The target is a DUF3006 domain-containing protein from Oscillospiraceae.

Target sequence: MPEHNGKAGFVMTMILDRFEGDYAVLEISDETGSVLYKNLPADWLPEDAAEGDVLVKAEGRYAIDSYETEKRRAAAAEKLRAVQGEA

Starting antibody Fv, numbered sequentially along each chain: VH: EVQLQQSGAELARPGASVKLSCKASGYTFTKHYMQWVKQRPGQGLEWIGAITPRSGNARYIQNFKGKATLTADKSSSTAYMQLSSLASEDSAVYYCARISYDDYTGGLAYWGQGTSVTVSS VL: DIVMTQSPASLSMAIGEKVTIRCITSTDLIENINWYQQKPGEPPKLLISEVKIRAPGVPSRFSSSGYGTDFVFTIENMLSEDVADYYCLQTVQIPFTFGGGTKLEIK

Co-folded model of the target and the binder:
């Protein structure tokens, strides 16, 4: 039984890695750990998009996934506390 | 409905410059990059660069830095490419093209008809 | 820059045969490759984007597959109207880059 029952055939994670002038650089990864970086016109992103935000495409537009963004940031903060706690 | 109308054929001498145009209609000109592509007779497609019409910022593949200059006029919805210091290898058809935005495919979906440039001594 | 290695450079096929064209990429593109057809005197025409998305009006005999760095474009049941040059293209990273092209002819 394949784990990819067709519906999740391209479950991708998109993160706004950085802006480079008039375009954004998105980090796109799949479930297998493959990663690629995509150039996208910055105008296609919400005006309040920031580096580190998790993005989704919904209804023909890019949007910030606030839940996944906060989850990702919380995980990074926990790693930092773990390192500091060794001191 | 998206249309890219390119300027007519150019005949030039070595060392001269030419300026090609690409007039866009059927979409908001400042919302999309304009791409430029070269094709020498009987040869493949070669990406030259792209311009952001809103800002006028351009990006080029290394081989075309110093050869091609991309500009855009927002008021006329027209992109331009100037080719300088023309040589025989610059004889080609030049296309303007735009990525598909509406279906979010990454391909170059809209193409101009091409402008032939002939450099003859 | 992402290098797109397309093969074969030319191909002669009989009407009704299956055409296979391959594109190998220097960078893992996951499923982000596009295929074009170009007839003499015409601009390129987008056939398939992002491996699986057939452009409007493109017949189902045109398909592609692949993942990562190895991609295949297929024409089932070649017709005389399919005589053209074919190209793969990545539009993931600037500079955008094309494969070298494949000239398809009738045998």
């Amino acid at each position: 039984m394949p784990e990819h029952n067709g519906k999740a055939g391209f479950v991708m994670t998109m993160i706004l890695d950085r802006f480079e002038g008039d375009y954004a650089v998105l980090e796109i990864s799949d479930e297998t750990g493959s990663v690629l970086y995509k150039n996208l016109p910055a105008d296609w992103l919400p005006e309040d998009a920031a580096e580190g935000d998790v993005l989704v495409k919904a209804e023909g537009r890019y949007a910030i996934d606030s839940y996944e963004t906060e989850k990702r940031r919380a995980a990074a903060a926990e790693k930092l506390r773990a390192v500091q706690g060794e001191a | 409905e998206v249309q890219l109308q390119q300027s007519g054929a150019e005949l030039a001498r070595p060392g001269a410059s030419v300026k090609l145009s690409c007039k866009a209609s059927g979409y908001t000109f400042t919302k999309h990059y304009m791409q430029w592509v070269k094709q020498r007779p009987g040869q493949g497609l070669e990406w030259i660069g792209a311009i952001t019409p809103r800002s006028g910022n351009a990006r080029y593949i290394q081989n075309f830095k110093g050869k091609a200059t991309l500009t855009a006029d927002k008021s006329s919805s027209t992109a331009y490419m100037q080719l300088s210091s023309l040589a025989s290898e610059d004889s080609a058809v030049y296309y303007c093209a735009r990525i598909s935005y509406d279906d979010y495919t990454g391909g170059l979906a809209y193409w101009g008809q091409g402008t032939s440039v002939t450099v003859s001594s | 820059d992402i290098v797109m290695t397309q093969s074969p450079a030319s191909l002669s096929m009989a009407i009704g045969e299956k055409v296979t064209i391959r594109c190998i990429t220097s960078t893992d593109l996951i499923e982000n490759i596009n295929w074009y057809q170009q007839k003499p005197g015409e601009p390129p025409k987008l056939l398939i984007s992002e491996v699986k998305i057939r452009a409007p009006g493109v017949p189902s005999r045109f398909s592609s597959s692949g993942y990562g760095t190895d991609f295949v474009f297929t024409i089932e049941n070649m017709l005389s109207e399919d005589v053209a040059d074919y190209y793969c293209l990545q539009t993931v990273q600037i500079p955008f880059t094309f494969g070298g092209g494949t000239k398809l002819e009738i045998k």

All structures and binding outcomes here are computed predictions, not measurements.

## Light-chain V92I

Light-chain V92, in CDR-L3, rests against target K38 and forms a backbone-to-backbone hydrogen bond with target N39. Does V92I make a better or a worse binder?

A worse one, by prediction, so the starting design remains the template. The mutant cannot be placed reliably on the target. One inference is that the extra carbon crowds a spot where the two backbones must meet closely.

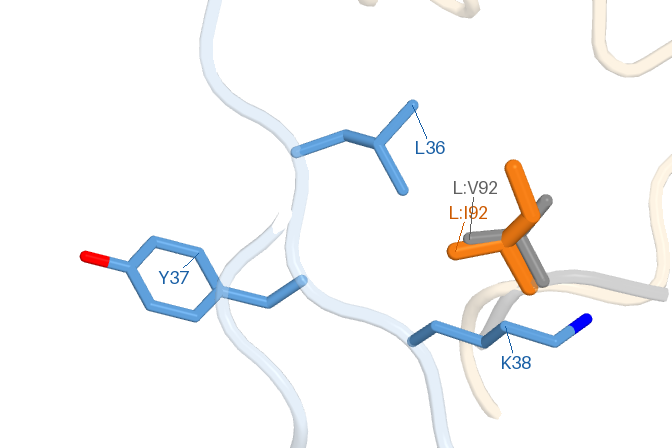
Light-chain V92I, overlaid on the template's pose near target L36, Y37 and K38, with the old side chain gray, the new one orange and target residues blue. These views use one predicted model apiece and draw its polar contacts as dashes; only those that persist from model to model count as bonds in the text.

## Heavy-chain Y104D

Heavy-chain Y104, in CDR-H3, lies against target K57. Does Y104D weaken binding?

No, predicted binding is about unchanged, and the template stays. The aspartate sits near target E59, a like charge. Since even this is tolerated, the tyrosine probably contributes little.

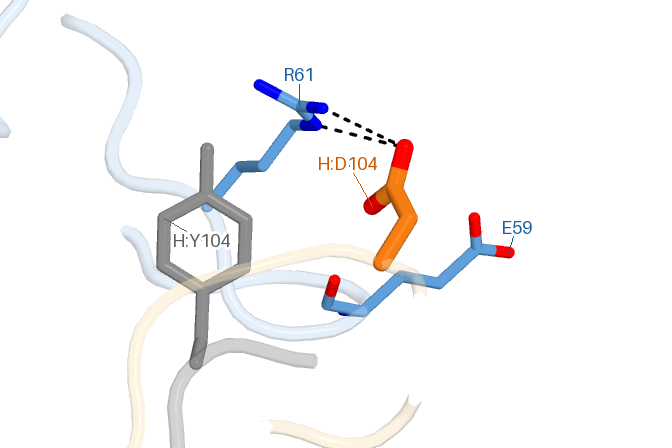
Heavy-chain Y104D near target E59 and R61, with the template overlaid on the mutant's pose.

## Light-chain E31A

Light-chain E31, in CDR-L1, has no consistent contact with the target. How does E31A compare with the template?

It is predicted to underperform and is dropped. No dependable pose emerges, and the contacts do not explain the loss.

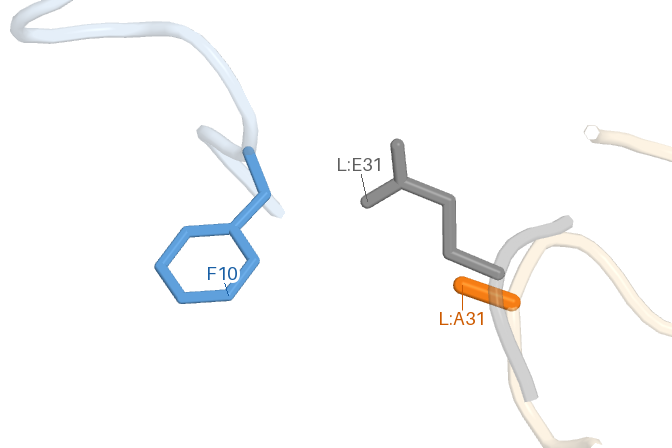
Light-chain E31A near target F10, overlaid on the template's pose.

## Heavy-chain T30F

Heavy-chain T30, in CDR-H1, only grazes target D43. Is the T30F mutant a stronger binder?

No, it is modelled as roughly equivalent and is not kept. The phenylalanine also just brushes target D43, apparently finding no surface to cover. Elsewhere, the backbone of heavy-chain Y104 gains a hydrogen bond to target K57.

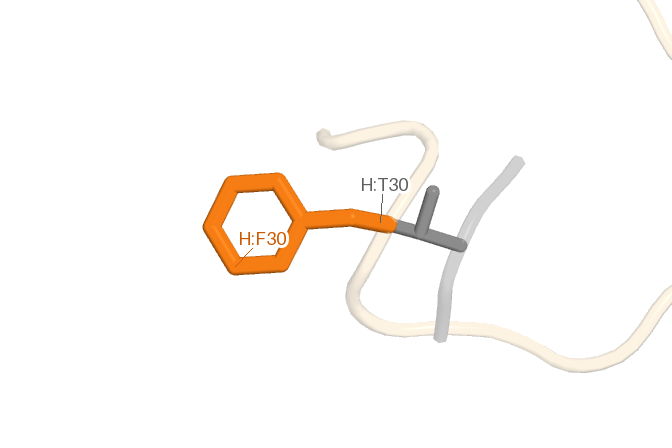
Heavy-chain T30F, with no target residue close enough to draw.

## Heavy-chain T52Y

Heavy-chain T52, in CDR-H2, sits against target D22. Does the T52Y mutant bind more tightly or more loosely?

Neither; it is predicted to bind about as well, and the template stands. The tyrosine touches target D22, P41 and D43 and hydrogen-bonds to D43. However, the pose shifts, and heavy-chain Y33 loses its hydrogen bond to the backbone of target D22. The gains and losses may cancel.

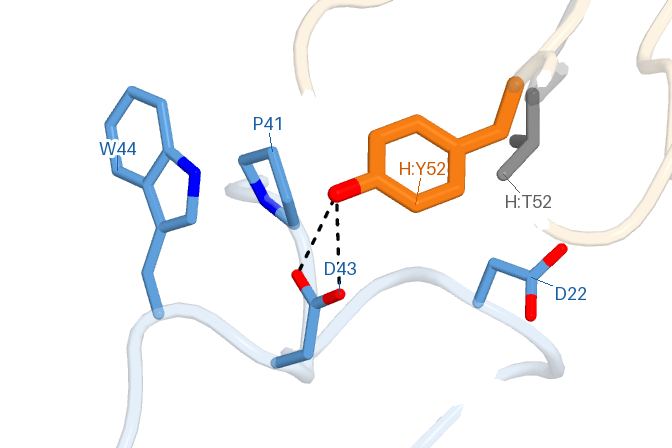
Heavy-chain T52Y with target D22, P41, D43 and W44.

## Heavy-chain R59Q

Heavy-chain R59, in CDR-H2, leans on target Y23. Is R59Q expected to raise or lower affinity?

It is expected to lower it, so the arginine stays. The mutant has no convincing pose. Glutamine is shorter and neutral, so it plausibly covers the aromatic ring less well and gives up attraction to the acidic target E20 and D22.

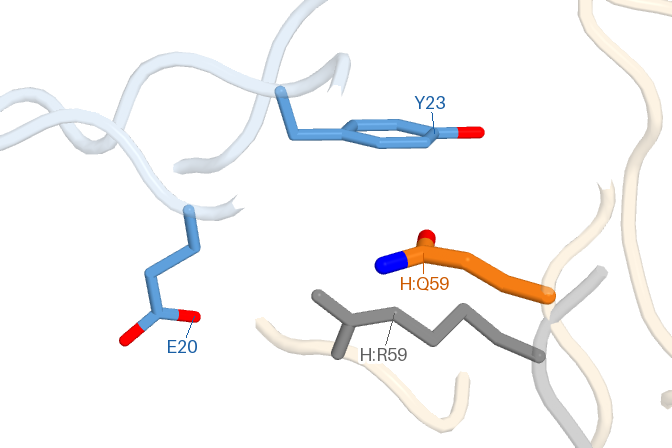
Heavy-chain R59Q with target E20 and Y23.

## Light-chain I30F

Light-chain I30, in CDR-L1, touches target M12, S34 and L36. Does I30F make a better or a worse binder?

A far better one, by prediction, and it becomes the template. The phenylalanine keeps those contacts and reaches the target's strand residues I28, S29, D30 and V35. Its broad ring likely covers a partly hydrophobic patch that isoleucine only begins to fill. Heavy-chain Y104 also gains contact with target R61 and a backbone hydrogen bond to target K57.

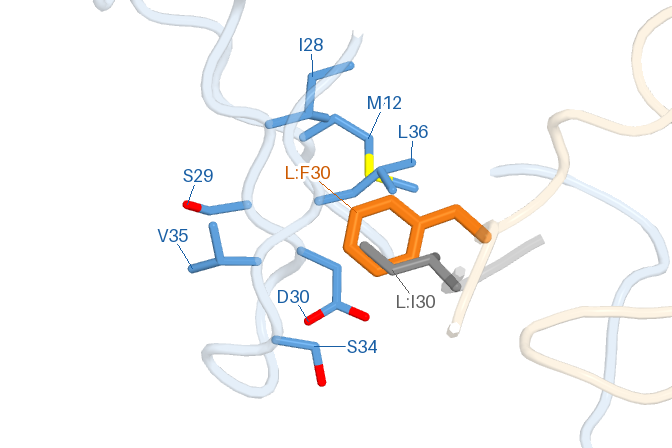
Light-chain I30F with target M12, I28, S29, D30, S34, V35 and L36.

## Light-chain L29W

Light-chain L29, also in CDR-L1, makes only glancing contact with target L36. Does L29W weaken binding?

Yes, predicted binding is far weaker, and the mutation is discarded. No reliable pose is found. The leucine may mainly support its own loop, in which case a bulky tryptophan could displace the neighboring light-chain F30.

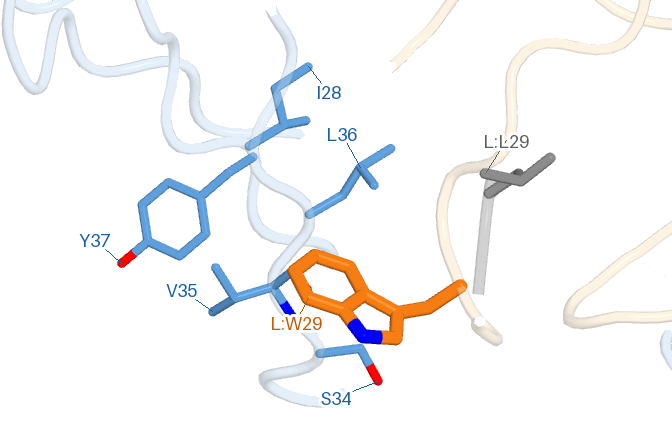
Light-chain L29W, overlaid on the template's pose near target I28, S34, V35, L36 and Y37.

## Heavy-chain Y104I

Heavy-chain Y104 now touches target W44, G60 and R61, and its backbone hydrogen-bonds to target K57. How does Y104I compare with the template?

It is predicted to match it and is not adopted. The isoleucine merely skims target K57, while heavy-chain K31 and Y101 pick up hydrogen bonds with target W44, and Y101 settles against it. Neighbors seem able to compensate, which fits the earlier tolerance for aspartate.

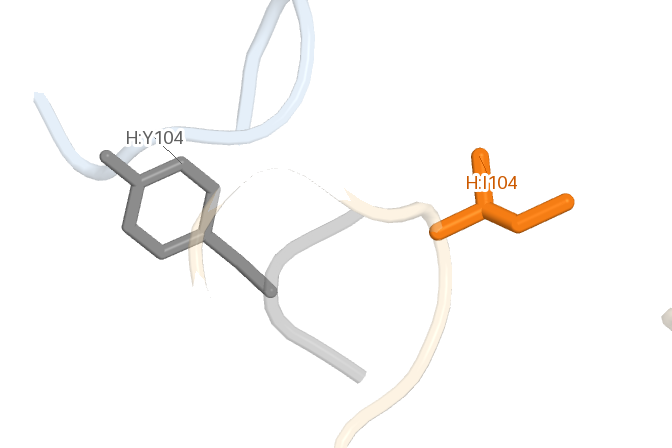
Heavy-chain Y104I, with the template overlaid on the mutant's pose and no target residue close enough to draw.

## Heavy-chain G106D

Heavy-chain G106, in CDR-H3, makes no lasting contact with the target. Is the G106D mutant a stronger binder?

Yes, it is modelled as stronger and becomes the template, carrying light-chain I30F along. The aspartate forms a salt bridge with target K38, the likely source of the gain. Heavy-chain R59 adds a hydrogen bond to the backbone of target E20, and heavy-chain Y101 moves against target W44. Heavy-chain Y104 lets go of target W44, K57 and R61.

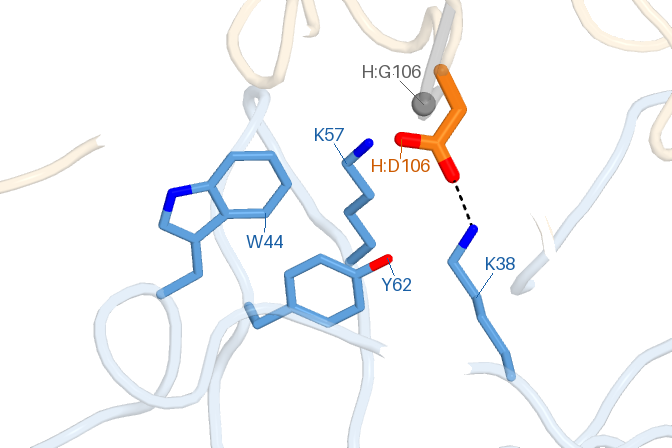
Heavy-chain G106D near target K38, W44, K57 and Y62, with the previous template overlaid on the mutant's pose.

## Heavy-chain T52I

In this template, heavy-chain T52 both touches and hydrogen-bonds to target D22. Does the T52I mutant bind more tightly or more loosely?

More loosely, in the prediction, so it is set aside. Isoleucine still touches target D22 but cannot hydrogen-bond through its side chain, and heavy-chain Y33 no longer packs against that aspartate. Size alone is an unlikely cause, since tyrosine was tolerated earlier. Added bulk with no polar group may be what suits this acidic spot poorly.

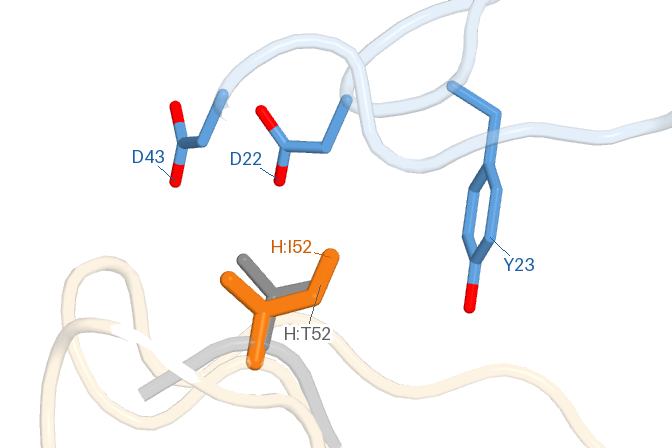
Heavy-chain T52I with target D22, Y23 and D43.

## Heavy-chain Y101T

Heavy-chain Y101, in CDR-H3, lies against target W44, R61 and Y62 and hydrogen-bonds to the backbone of W44. Is Y101T expected to raise or lower affinity?

It is expected to lower it, and the tyrosine is retained. Threonine makes no stable contact, probably being too short to reach. Heavy-chain Y104 regains its contacts with target W44 and K57, apparently without making up the difference.

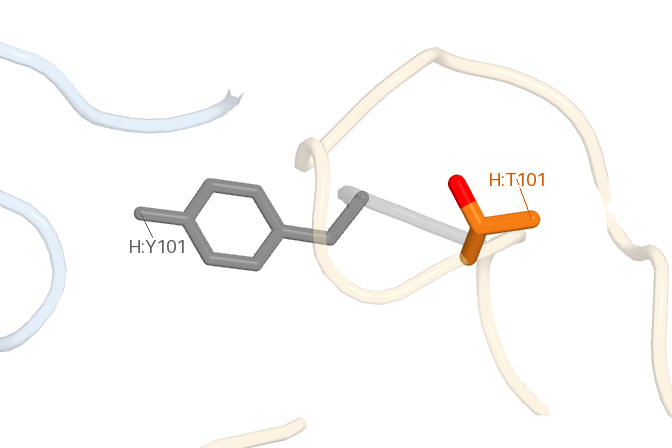
Heavy-chain Y101T, with the template overlaid on the mutant's pose and no target residue close enough to draw.

## Heavy-chain Y33M

Heavy-chain Y33, in CDR-H1, touches target D22, Y23 and P41 and hydrogen-bonds to the backbone of D22. Does Y33M make a better or a worse binder?

Neither; predicted binding stays comparable, and the template is unchanged. Methionine touches the same residues without the hydrogen bond, suggesting that the bond is dispensable. Heavy-chain Y101 gains contact with target L40 and P41, and heavy-chain D102 meets target W44 as heavy-chain I99 leaves it.

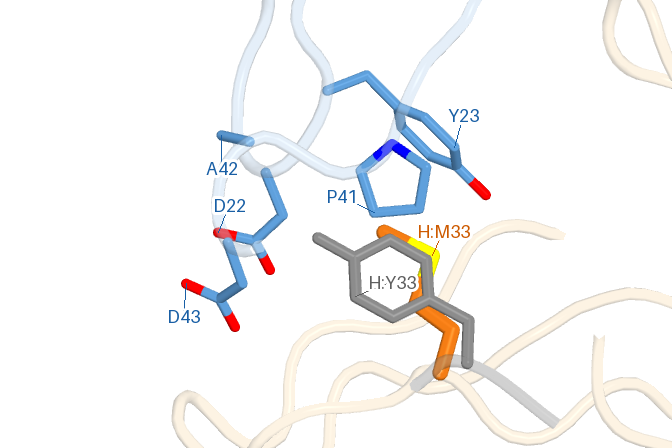
Heavy-chain Y33M with target D22, Y23, P41, A42 and D43.

## Heavy-chain T52V

Heavy-chain T52 still touches and hydrogen-bonds to target D22. Does T52V weaken binding?

No, computed binding is about the same, and the threonine stays. Valine keeps the contact without the hydrogen bond, while light-chain Y67, in the framework, newly touches target K7. Valine is close to threonine in size, so isoleucine's extra nonpolar bulk probably matters more than the missing bond.

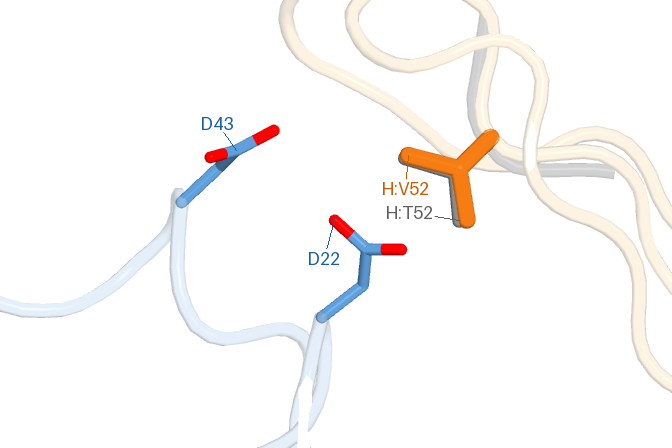
Heavy-chain T52V with target D22 and D43.

## Heavy-chain Y33P

Heavy-chain Y33 again spans target D22, Y23 and P41, with its hydrogen bond to the D22 backbone. How does Y33P compare with the template?

It is predicted to outperform it and becomes the template. Proline touches only target P41, and heavy-chain T52 loses its hydrogen bond to target D22. In exchange, heavy-chain K31 presses against target D43, and heavy-chain H32 hydrogen-bonds to target W44. A compact, rigid proline may let CDR-H1 settle against this target helix in a way that the longer tyrosine and methionine do not.

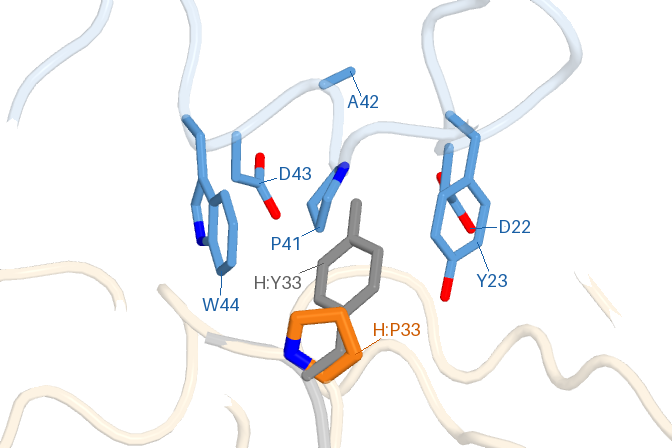
Heavy-chain Y33P with target D22, Y23, P41, A42, D43 and W44.

## What the target asks of a binder

The best design combines light-chain I30F with heavy-chain G106D+Y33P. It has a confidently modelled interface and is predicted to bind far better than the starting design.

Final sequence: VH: EVQLQQSGAELARPGASVKLSCKASGYTFTKHPMQWVKQRPGQGLEWIGAITPRSGNARYIQNFKGKATLTADKSSSTAYMQLSSLASEDSAVYYCARISYDDYTDGLAYWGQGTSVTVSS VL: DIVMTQSPASLSMAIGEKVTIRCITSTDLFENINWYQQKPGEPPKLLISEVKIRAPGVPSRFSSSGYGTDFVFTIENMLSEDVADYYCLQTVQIPFTFGGGTKLEIK

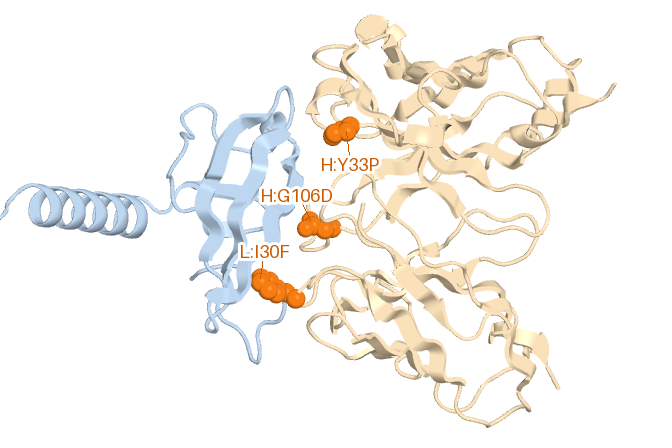
The whole final complex, with the target pale blue, the binder pale orange and side chains that differ from the start as orange spheres.

On the light chain, the predictions favor an aromatic ring at position 30, covering target M12, I28, L36 and their neighbors. They also favor keeping valine at 92, where CDR-L3 hydrogen-bonds along target Y37 and N39.

On the heavy chain, they favor an acidic side chain at 106 facing target K38, tyrosine at 101 against target W44, R61 and Y62, and arginine at 59 beside target Y23 and E20. Proline is preferred at 33, next to target P41, with heavy-chain K31 and H32 engaging the helix at target D43 and W44. Heavy-chain R54 keeps its salt bridge to target D43, though no mutant tests it. Heavy-chain positions 30 and 104 tolerate the mutations tried, without benefit.

The predictions argue against extra bulk at light-chain 29 or 92, a larger, purely nonpolar side chain at heavy-chain 52, and shorter side chains at heavy-chain 59 or 101. They also disfavor trimming light-chain E31 to alanine, even though it shows no consistent contact at the start.